# Refining a minibinder against a bacterial AraC effector-binding domain

Target sequence: MGENRMVSIRIERKEAFNVIGAKTWIPGTDNNAFGEFWKRCHQEGDIEKIKKFNTMKKSSQTKSAILGLSCTEKDPSVRSFYFYIAVETDEISNQGEYEVYRVKPYEWAIFTCDGHDINALMECEMHAWAEWLPNNSLYEHDNGPELEVYFDENKIEYWLPIRRKEQ

Starting binder sequence: SEKEKVLEAMENPKYAKALKRILEYMAKRNEELKKIKIEEIKSPEDLREKFEEYWPIIIDASGILGFIFLRKI

Predicted complex (target, then binder):
Amino acid sequence: MGENRMVSIRIERKEAFNVIGAKTWIPGTDNNAFGEFWKRCHQEGDIEKIKKFNTMKKSSQTKSAILGLSCTEKDPSVRSFYFYIAVETDEISNQGEYEVYRVKPYEWAIFTCDGHDINALMECEMHAWAEWLPNNSLYEHDNGPELEVYFDENKIEYWLPIRRKEQ
Amino acid sequence: SEKEKVLEAMENPKYAKALKRILEYMAKRNEELKKIKIEEIKSPEDLREKFEEYWPIIIDASGILGFIFLRKI
């Protein structure tokens, strides 16, 4: 059903921005951890609480989207990282159980596919890693967080940090 | 197991092609995986053998399979 989804791509330079959200540790061997964390956050009302920190901002980079942010802070020899369910915010300090993370300025390859489900996200990620990066003569993967960006319009984007290859 | 999920995905030609290209990308950036001669991978069986042989290194390489198969499935 979704096997013929079209993946489109754009490149955009984005300014730094803060996100605030619920944080969890993703162990490299637990492939259920993402779904369980999303489910828990929905069940505990975290999504609604987190959304309240998404206020009007001078320089919004992700507007009112709900974000899944995968950090690159893991040890390369241990495939584990922190994951946030978050929104963009003007907050600079943690708020109760919710933690602020600062996304640095990056150039982003932004992959878009129709739908809000895991299959749409998987198609974007497969295209990025199997087609776009290996065939790209100008850009390589940059060391930064990766984003799943969920818009209200039933649209998902996958944001991959990139940089120009050295010549 | 996570290895079994990746190996099972190789039965789908679309995913086998994708996994080979991901391995090529990792091999350019990872010192242990650079030893893999990608040009010698001619068949699905060759690909499976490399994933099995190098699995500890592949699973530990920065994030790629985890984002696609191991952490988001």

The target is a bacterial AraC effector-binding domain-containing protein, and the binder is a helical, 73-residue minibinder. The site includes the target's helical stretch from I118 to N135, nearby strands, and loops around N31 and R79. All structures and binding effects here are computed, and none has been tested experimentally.

Each candidate is compared with the baseline, the best design so far. Substitutions always belong to the binder, and target residues are labeled as such.

## 1. K14->R and G63->S

K14 lies in helix 2 and G63 in helix 5. Their contacts are unknown because the starting design has no reliable placement. With these substitutions, predicted binding improves greatly, and both enter the baseline.

R14 forms a salt bridge with target E123 and rests against target M126, while S63 grazes target P76, V78 and R79. Arginine's reach may help locate the binder, though either substitution could be responsible.

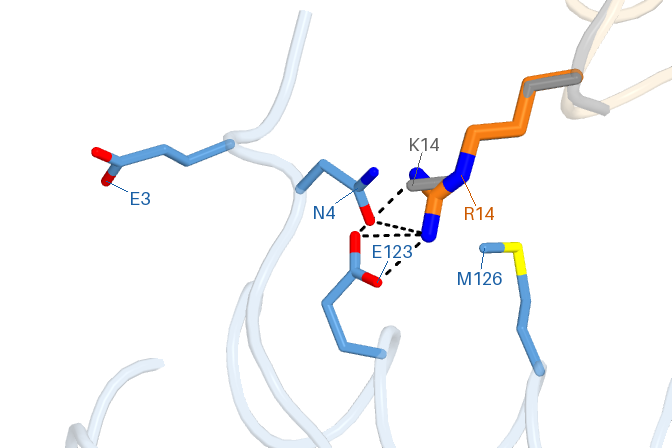
K14->R near target E123 and M126, with the old side chain gray, the new one orange and target residues blue. The close-ups each come from a single predicted structure, whose polar contacts are dashed; the description keeps to bonds found in a majority of the models.

## 2. S63->P, F67->K and K72->R

In helix 5, S63 skims the target's P76–R79 loop, and F67 packs against target F34, S70, T72 and F81. Loop residue K72 touches target M122. Introducing these substitutions gives tighter modeled binding, so all are kept.

P63 settles against target T72 and F81, and R72 adds target I118. K67 retains target F81, hydrogen-bonds to target S70 and forms salt bridges with target E125 and E146. Lysine plausibly suits this partly greasy, partly acidic pocket, although its contribution is not isolated.

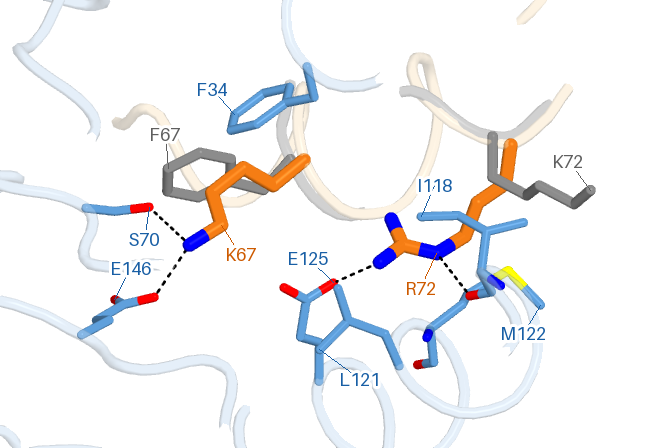
F67->K and K72->R with target F34, S70, I118, M122, E125 and E146.

## 3. I64->M and L70->I

In helix 5, I64 packs against target W129, while L70 brushes target N31 and R79. The predicted verdict is strongly destabilizing for binding, and the baseline stands.

M64 still meets target W129, I70 contacts target N31, and binder I59 gains a backbone hydrogen bond to target R79. These contacts do not explain the decline.

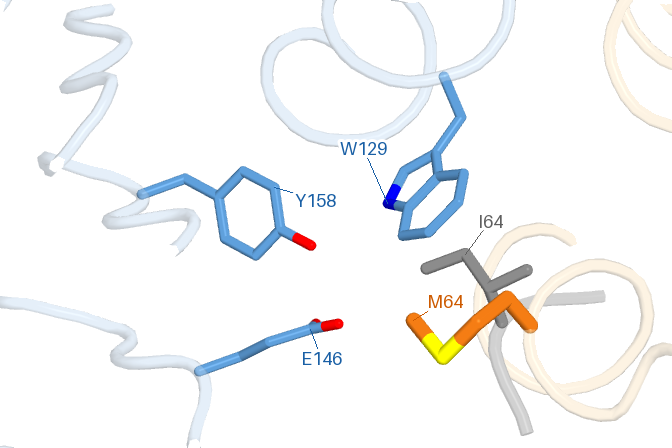
I64->M with target W129, E146 and Y158.

## 4. I64->D

Here I64, lying against target W129, changes alone. Computed binding suffers greatly, and the candidate is dropped.

D64 still touches the tryptophan but sits close to target E146. Binder I68 loses target E125, although new contacts appear elsewhere. Charge repulsion and the cost of burying a carboxylate are the likely problems.

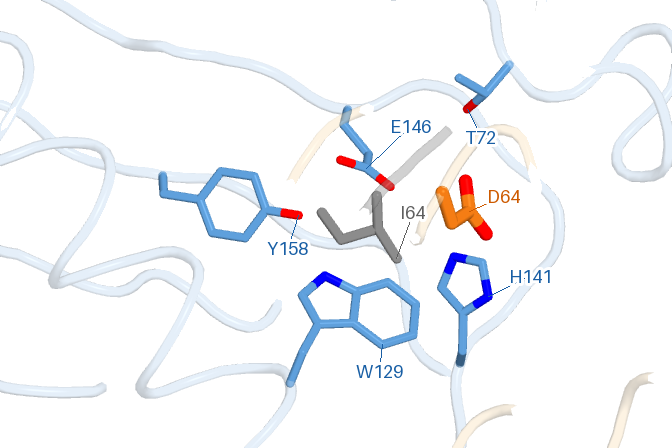
I64->D with target W129, H141, E146 and Y158.

## 5. K5->E and D60->M

K5 in helix 1 has no lasting target contact, and D60 in helix 4 only grazes target S77, V78 and R79. With this pair we expect looser binding, so neither is kept.

E5 and M60 reproduce that sparse pattern, leaving the cause unclear. Losing a negative charge near target R79 is one possibility.

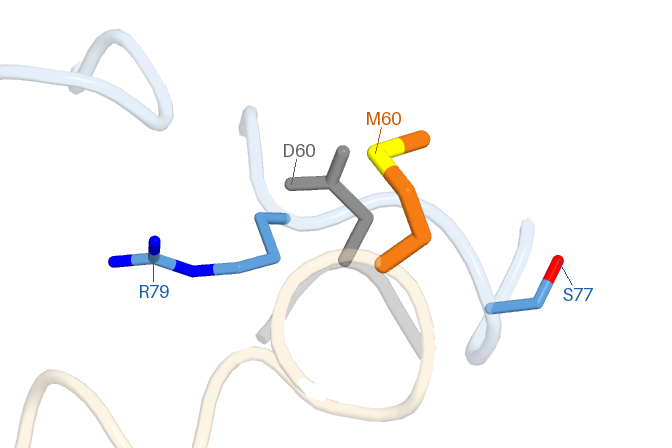
D60->M with target S77 and R79.

## 6. P63->R

P63 nestles against target T72 and F81. The substitution is predicted to be severely destabilizing for binding, and proline stays.

The binder no longer docks reliably. A long, charged side chain probably cannot fit a space that accommodates serine or proline.

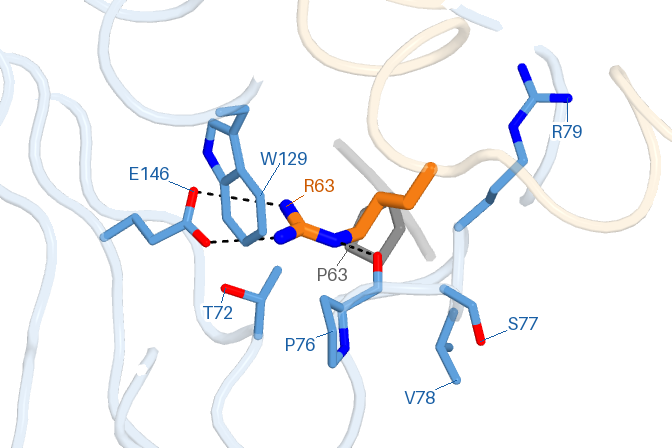
P63->R with target T72, P76, R79 and W129.

## 7. R21->K and Y25->F

In helix 2, R21 packs on target A130, hydrogen-bonds to its backbone and to target N135, and pairs with target E131. Y25 lies against target W129, L133 and P134 and hydrogen-bonds to the backbone of target H141. Predicted binding deteriorates sharply, and the baseline is retained.

No dependable placement remains. Both substitutions look conservative, but phenylalanine lacks tyrosine's hydroxyl and lysine offers fewer hydrogen-bond donors than arginine. Either loss could matter.

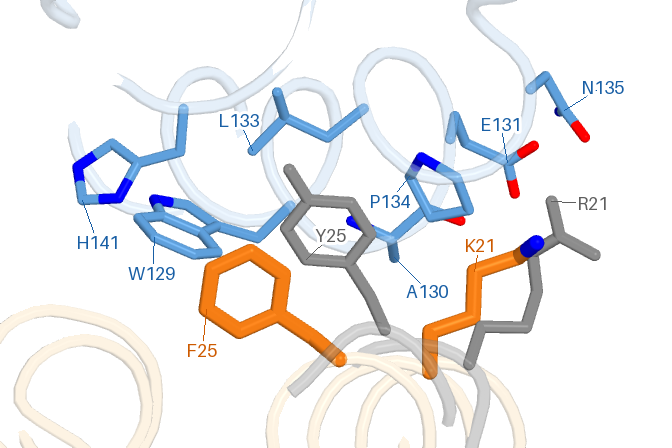
Y25->F and R21->K, laid onto the earlier pose, with target W129, A130, E131, P134, N135 and H141.

## 8. R14->N, I22->T and I68->V

R14 pairs with target E123. I22 in helix 2 covers target W129 and A130, and I68 in helix 5 covers target E125 and M126. Introducing the set gives much looser modeled binding, so it is discarded.

The pose becomes uncertain. Removing a charge while shrinking hydrophobic side chains probably weakens the hold on the target helix, but we cannot apportion the blame.

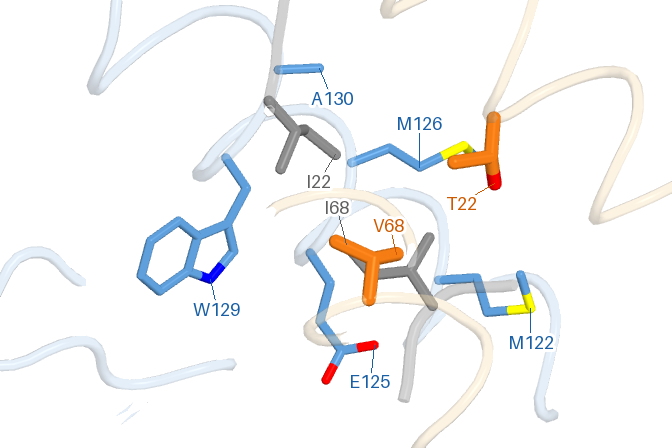
I68->V and I22->T with target E125, M126, W129 and A130.

## 9. Y25->I, A61->P and R71->Q

Y25 lies on the target W129 patch, and A61 in helix 4 brushes target P76. Loop residue R71 packs against target F34 and I118 and forms salt bridges with target E125 and E148. The computed verdict is heavily destabilizing for binding, and nothing carries forward.

There is no trustworthy pose to inspect. Isoleucine removes the aromatic ring, proline may distort the helix, and glutamine cannot form salt bridges.

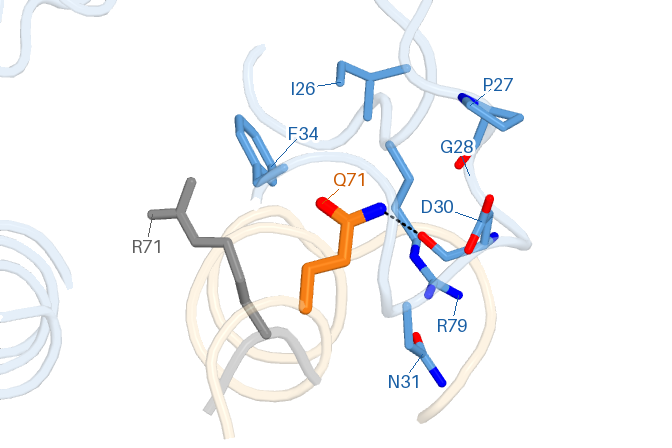
R71->Q with target G28, D30, N31, F34 and R79.

## 10. D60->N and I73->Q

D60 skims the target's S77–R79 loop, and the terminal I73 has no persistent partner. Predicted binding improves, and both substitutions join the baseline.

N60 packs against and hydrogen-bonds to target R79, while Q73 grazes target N32. Binder I64 gains target E125 as K67 loses target F81. The amide may fit the loop better, or the polar terminus may help. This gain also makes lost charge a less convincing explanation for candidate 5.

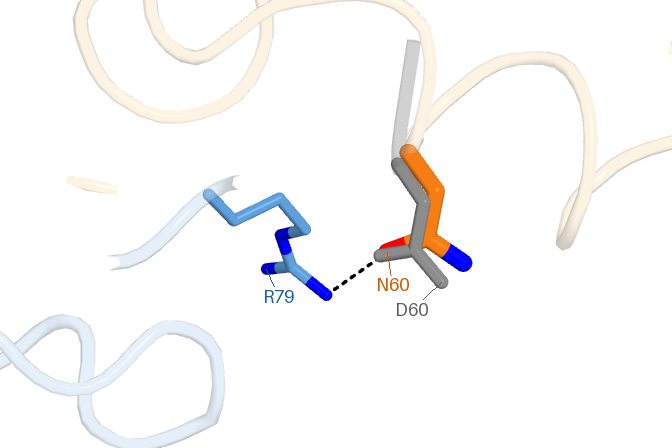
D60->N with target R79.

## 11. I22->V and Y25->L

I22 touches target W129 and A130, while Y25 spans target W129, L133, P134 and H141. With these substitutions we expect far looser binding, and both are rejected.

The binder shifts: V22 meets target M126, and L25 meets target M126, H127 and A130. Binder M26 loses target W129, Y15 loses target M126, and N60 loses its hydrogen bond. Smaller side chains apparently fail to hold helix 2 in register.

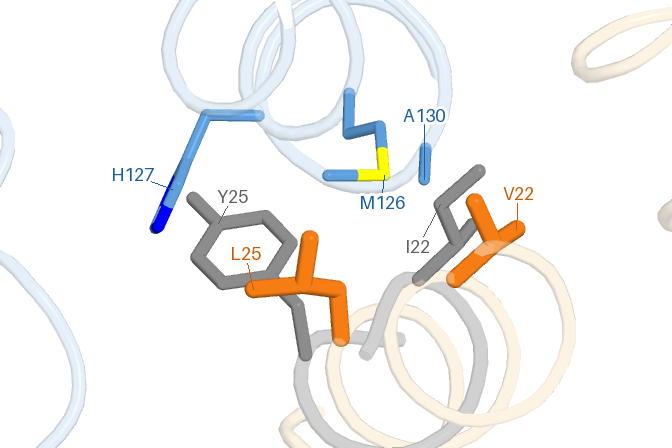
Y25->L and I22->V with target M126, H127 and A130, the old binder laid onto the new pose.

## 12. R21->N and M26->Q

In this baseline, R21 rests on target A130, and M26 in helix 2 rests on target W129. The pair is predicted to destabilize binding and is set aside.

Both contacts persist, and N21 hydrogen-bonds to the backbone of target A130. However, binder N60 loses target R79 and R72 loses target M122, while K67 regains target F81. Polar glutamine may be a poorer partner for tryptophan than methionine is.

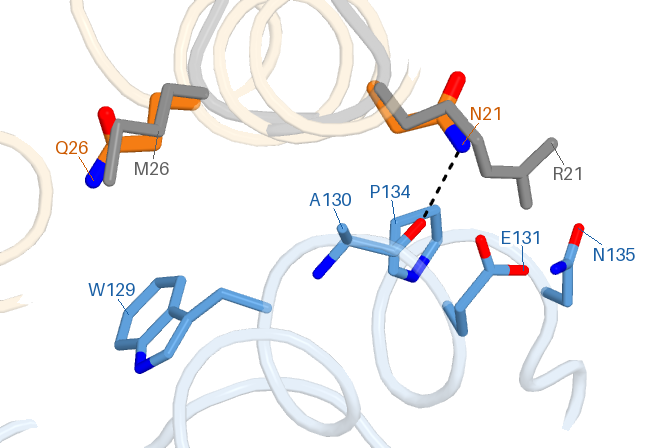
R21->N and M26->Q with target W129, A130, E131, P134 and N135.

## 13. F51->I

F51 in helix 4 makes no sustained contact with the target. Modeled binding improves, and the substitution enters the baseline.

I51 also stays out of contact. Binder A18 gains target M126, while N60 loses its hydrogen bond to target R79, suggesting that this bond is dispensable. The benefit may come indirectly, from altered packing within the binder.

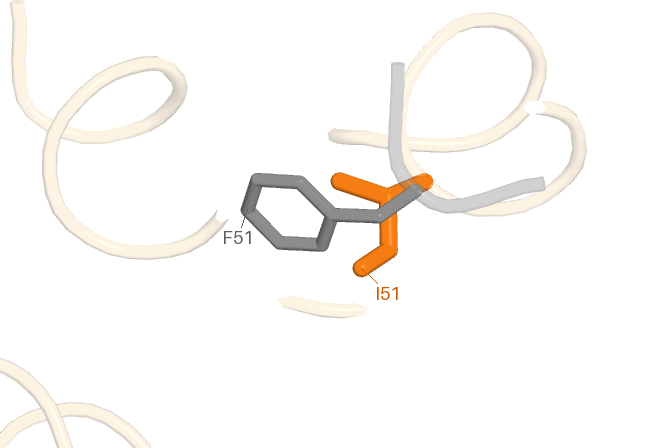
F51->I, with no target residue close enough to be drawn.

## 14. K67->V and L70->N

K67 touches target F34, hydrogen-bonds to target S70 and pairs with target E125 and E146. L70 rests against target N31. Introducing these substitutions gives much weaker predicted binding, so the baseline holds.

V67 keeps only target F34, and N70 still meets target N31. Binder Y15 gains target M122, while N60 loses target R79. Losing lysine's polar network is the likeliest cause, though N70 may contribute.

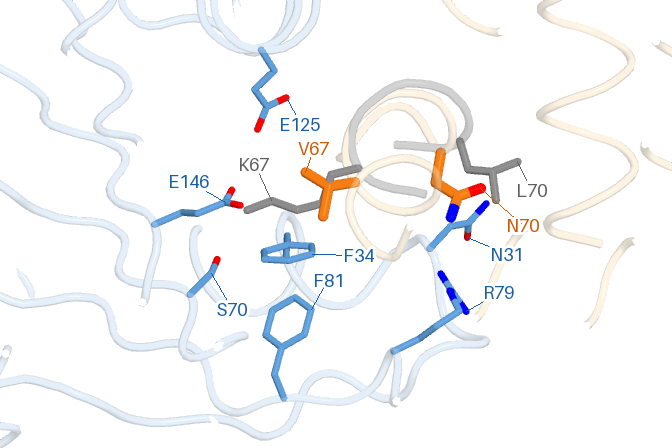
K67->V and L70->N with target N31, F34, S70, E125 and E146.

## 15. R21->N

R21 now engages target A130, E131 and N135. The computed verdict is roughly neutral for binding, and arginine is retained.

N21 keeps the packing and backbone hydrogen bond at target A130 but gives up the rest, so the salt bridge seems optional. This points toward M26->Q as the liability in candidate 12, although the baselines differ.

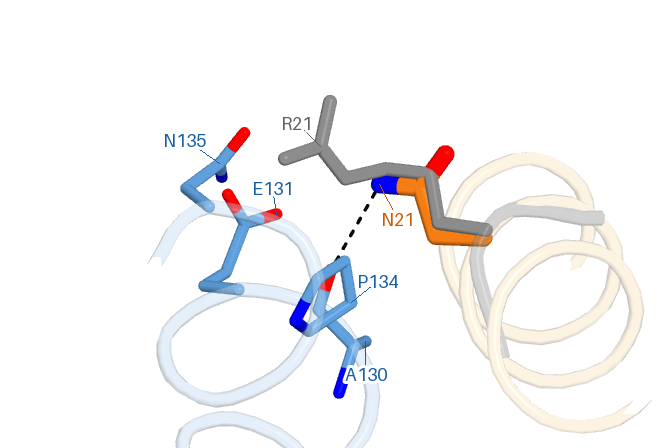
R21->N with target A130, E131, P134 and N135.

## 16. R21->Y and I59->H

R21 contacts target A130, E131 and N135, and I59 in helix 4 packs against target R79. Predicted binding suffers badly, and neither substitution is adopted.

The pose moves, with Y21 taking over target W129, L133 and P134. Binder Y25 loses target W129 and I22 loses target A130, while H59 makes a backbone hydrogen bond to target R79. The new tyrosine may compete with Y25 for its patch, although H59 could also contribute.

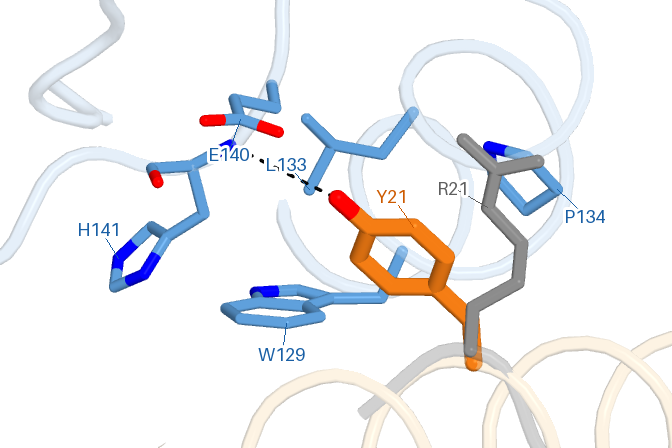
R21->Y with target W129, L133, P134 and H141, the old binder laid onto the new pose.

## 17. I22->L, I59->L and L70->S

I22 contacts target W129 and A130, I59 contacts target R79, and L70 contacts target N31. With these substitutions we expect far looser binding, and the baseline is unchanged.

No reliable placement emerges. Leucine branches differently from isoleucine and serine removes bulk, so poorer packing is plausible at any of these positions.

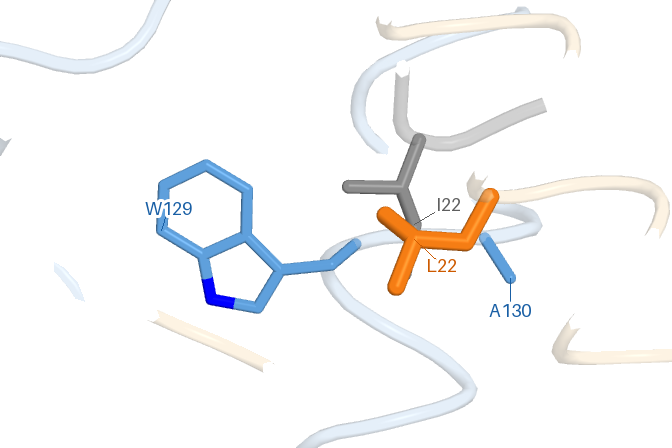
I22->L with target W129 and A130.

## What the predictions favor

The best design is candidate 13, which has a confidently modeled interface and far better predicted binding than the start. It carries K14->R, F51->I, D60->N, G63->P, F67->K, K72->R and I73->Q.

Final sequence: SEKEKVLEAMENPRYAKALKRILEYMAKRNEELKKIKIEEIKSPEDLREKIEEYWPIIINASPILGKIFLRRQ

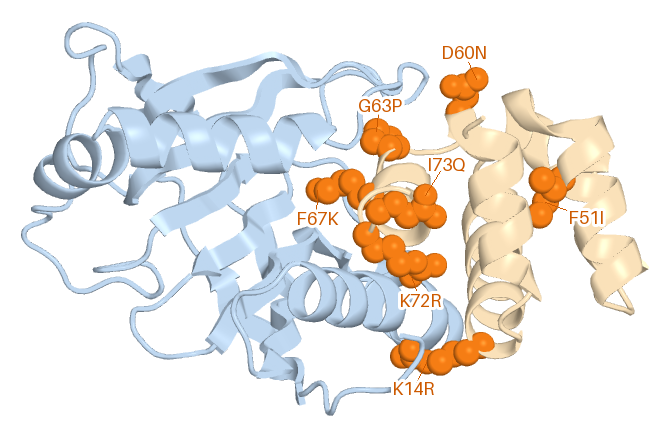
The final complex, with the target pale blue, the binder pale orange and side chains that differ from the start as orange spheres.

The predictions favor hydrophobic cover over target M126, W129 and A130, supplied by binder Y15, A18, I22, M26, I64 and I68. Y25 extends that cover to target L133 and P134 and reaches the backbone of target H141. Every candidate replacing I22 or Y25 fares much worse in the models, though always alongside other substitutions.

Long, positive side chains suit the acidic residues nearby: binder K67 and R71 meet target E125, E146 and E148, and R14 meets target E123. Binder position 21 accepts arginine or asparagine, both able to hydrogen-bond to the backbone of target A130. Compact P63 fits against target T72 and F81, while I59 and N60 rest on target R79.

The clearest things to avoid are a negative charge at binder position 64 and a bulky, charged residue at 63. With less certainty, the predictions also discourage removing the charge at 67, placing a polar residue at 26 or an aromatic one at 21, and shrinking the side chains around target W129.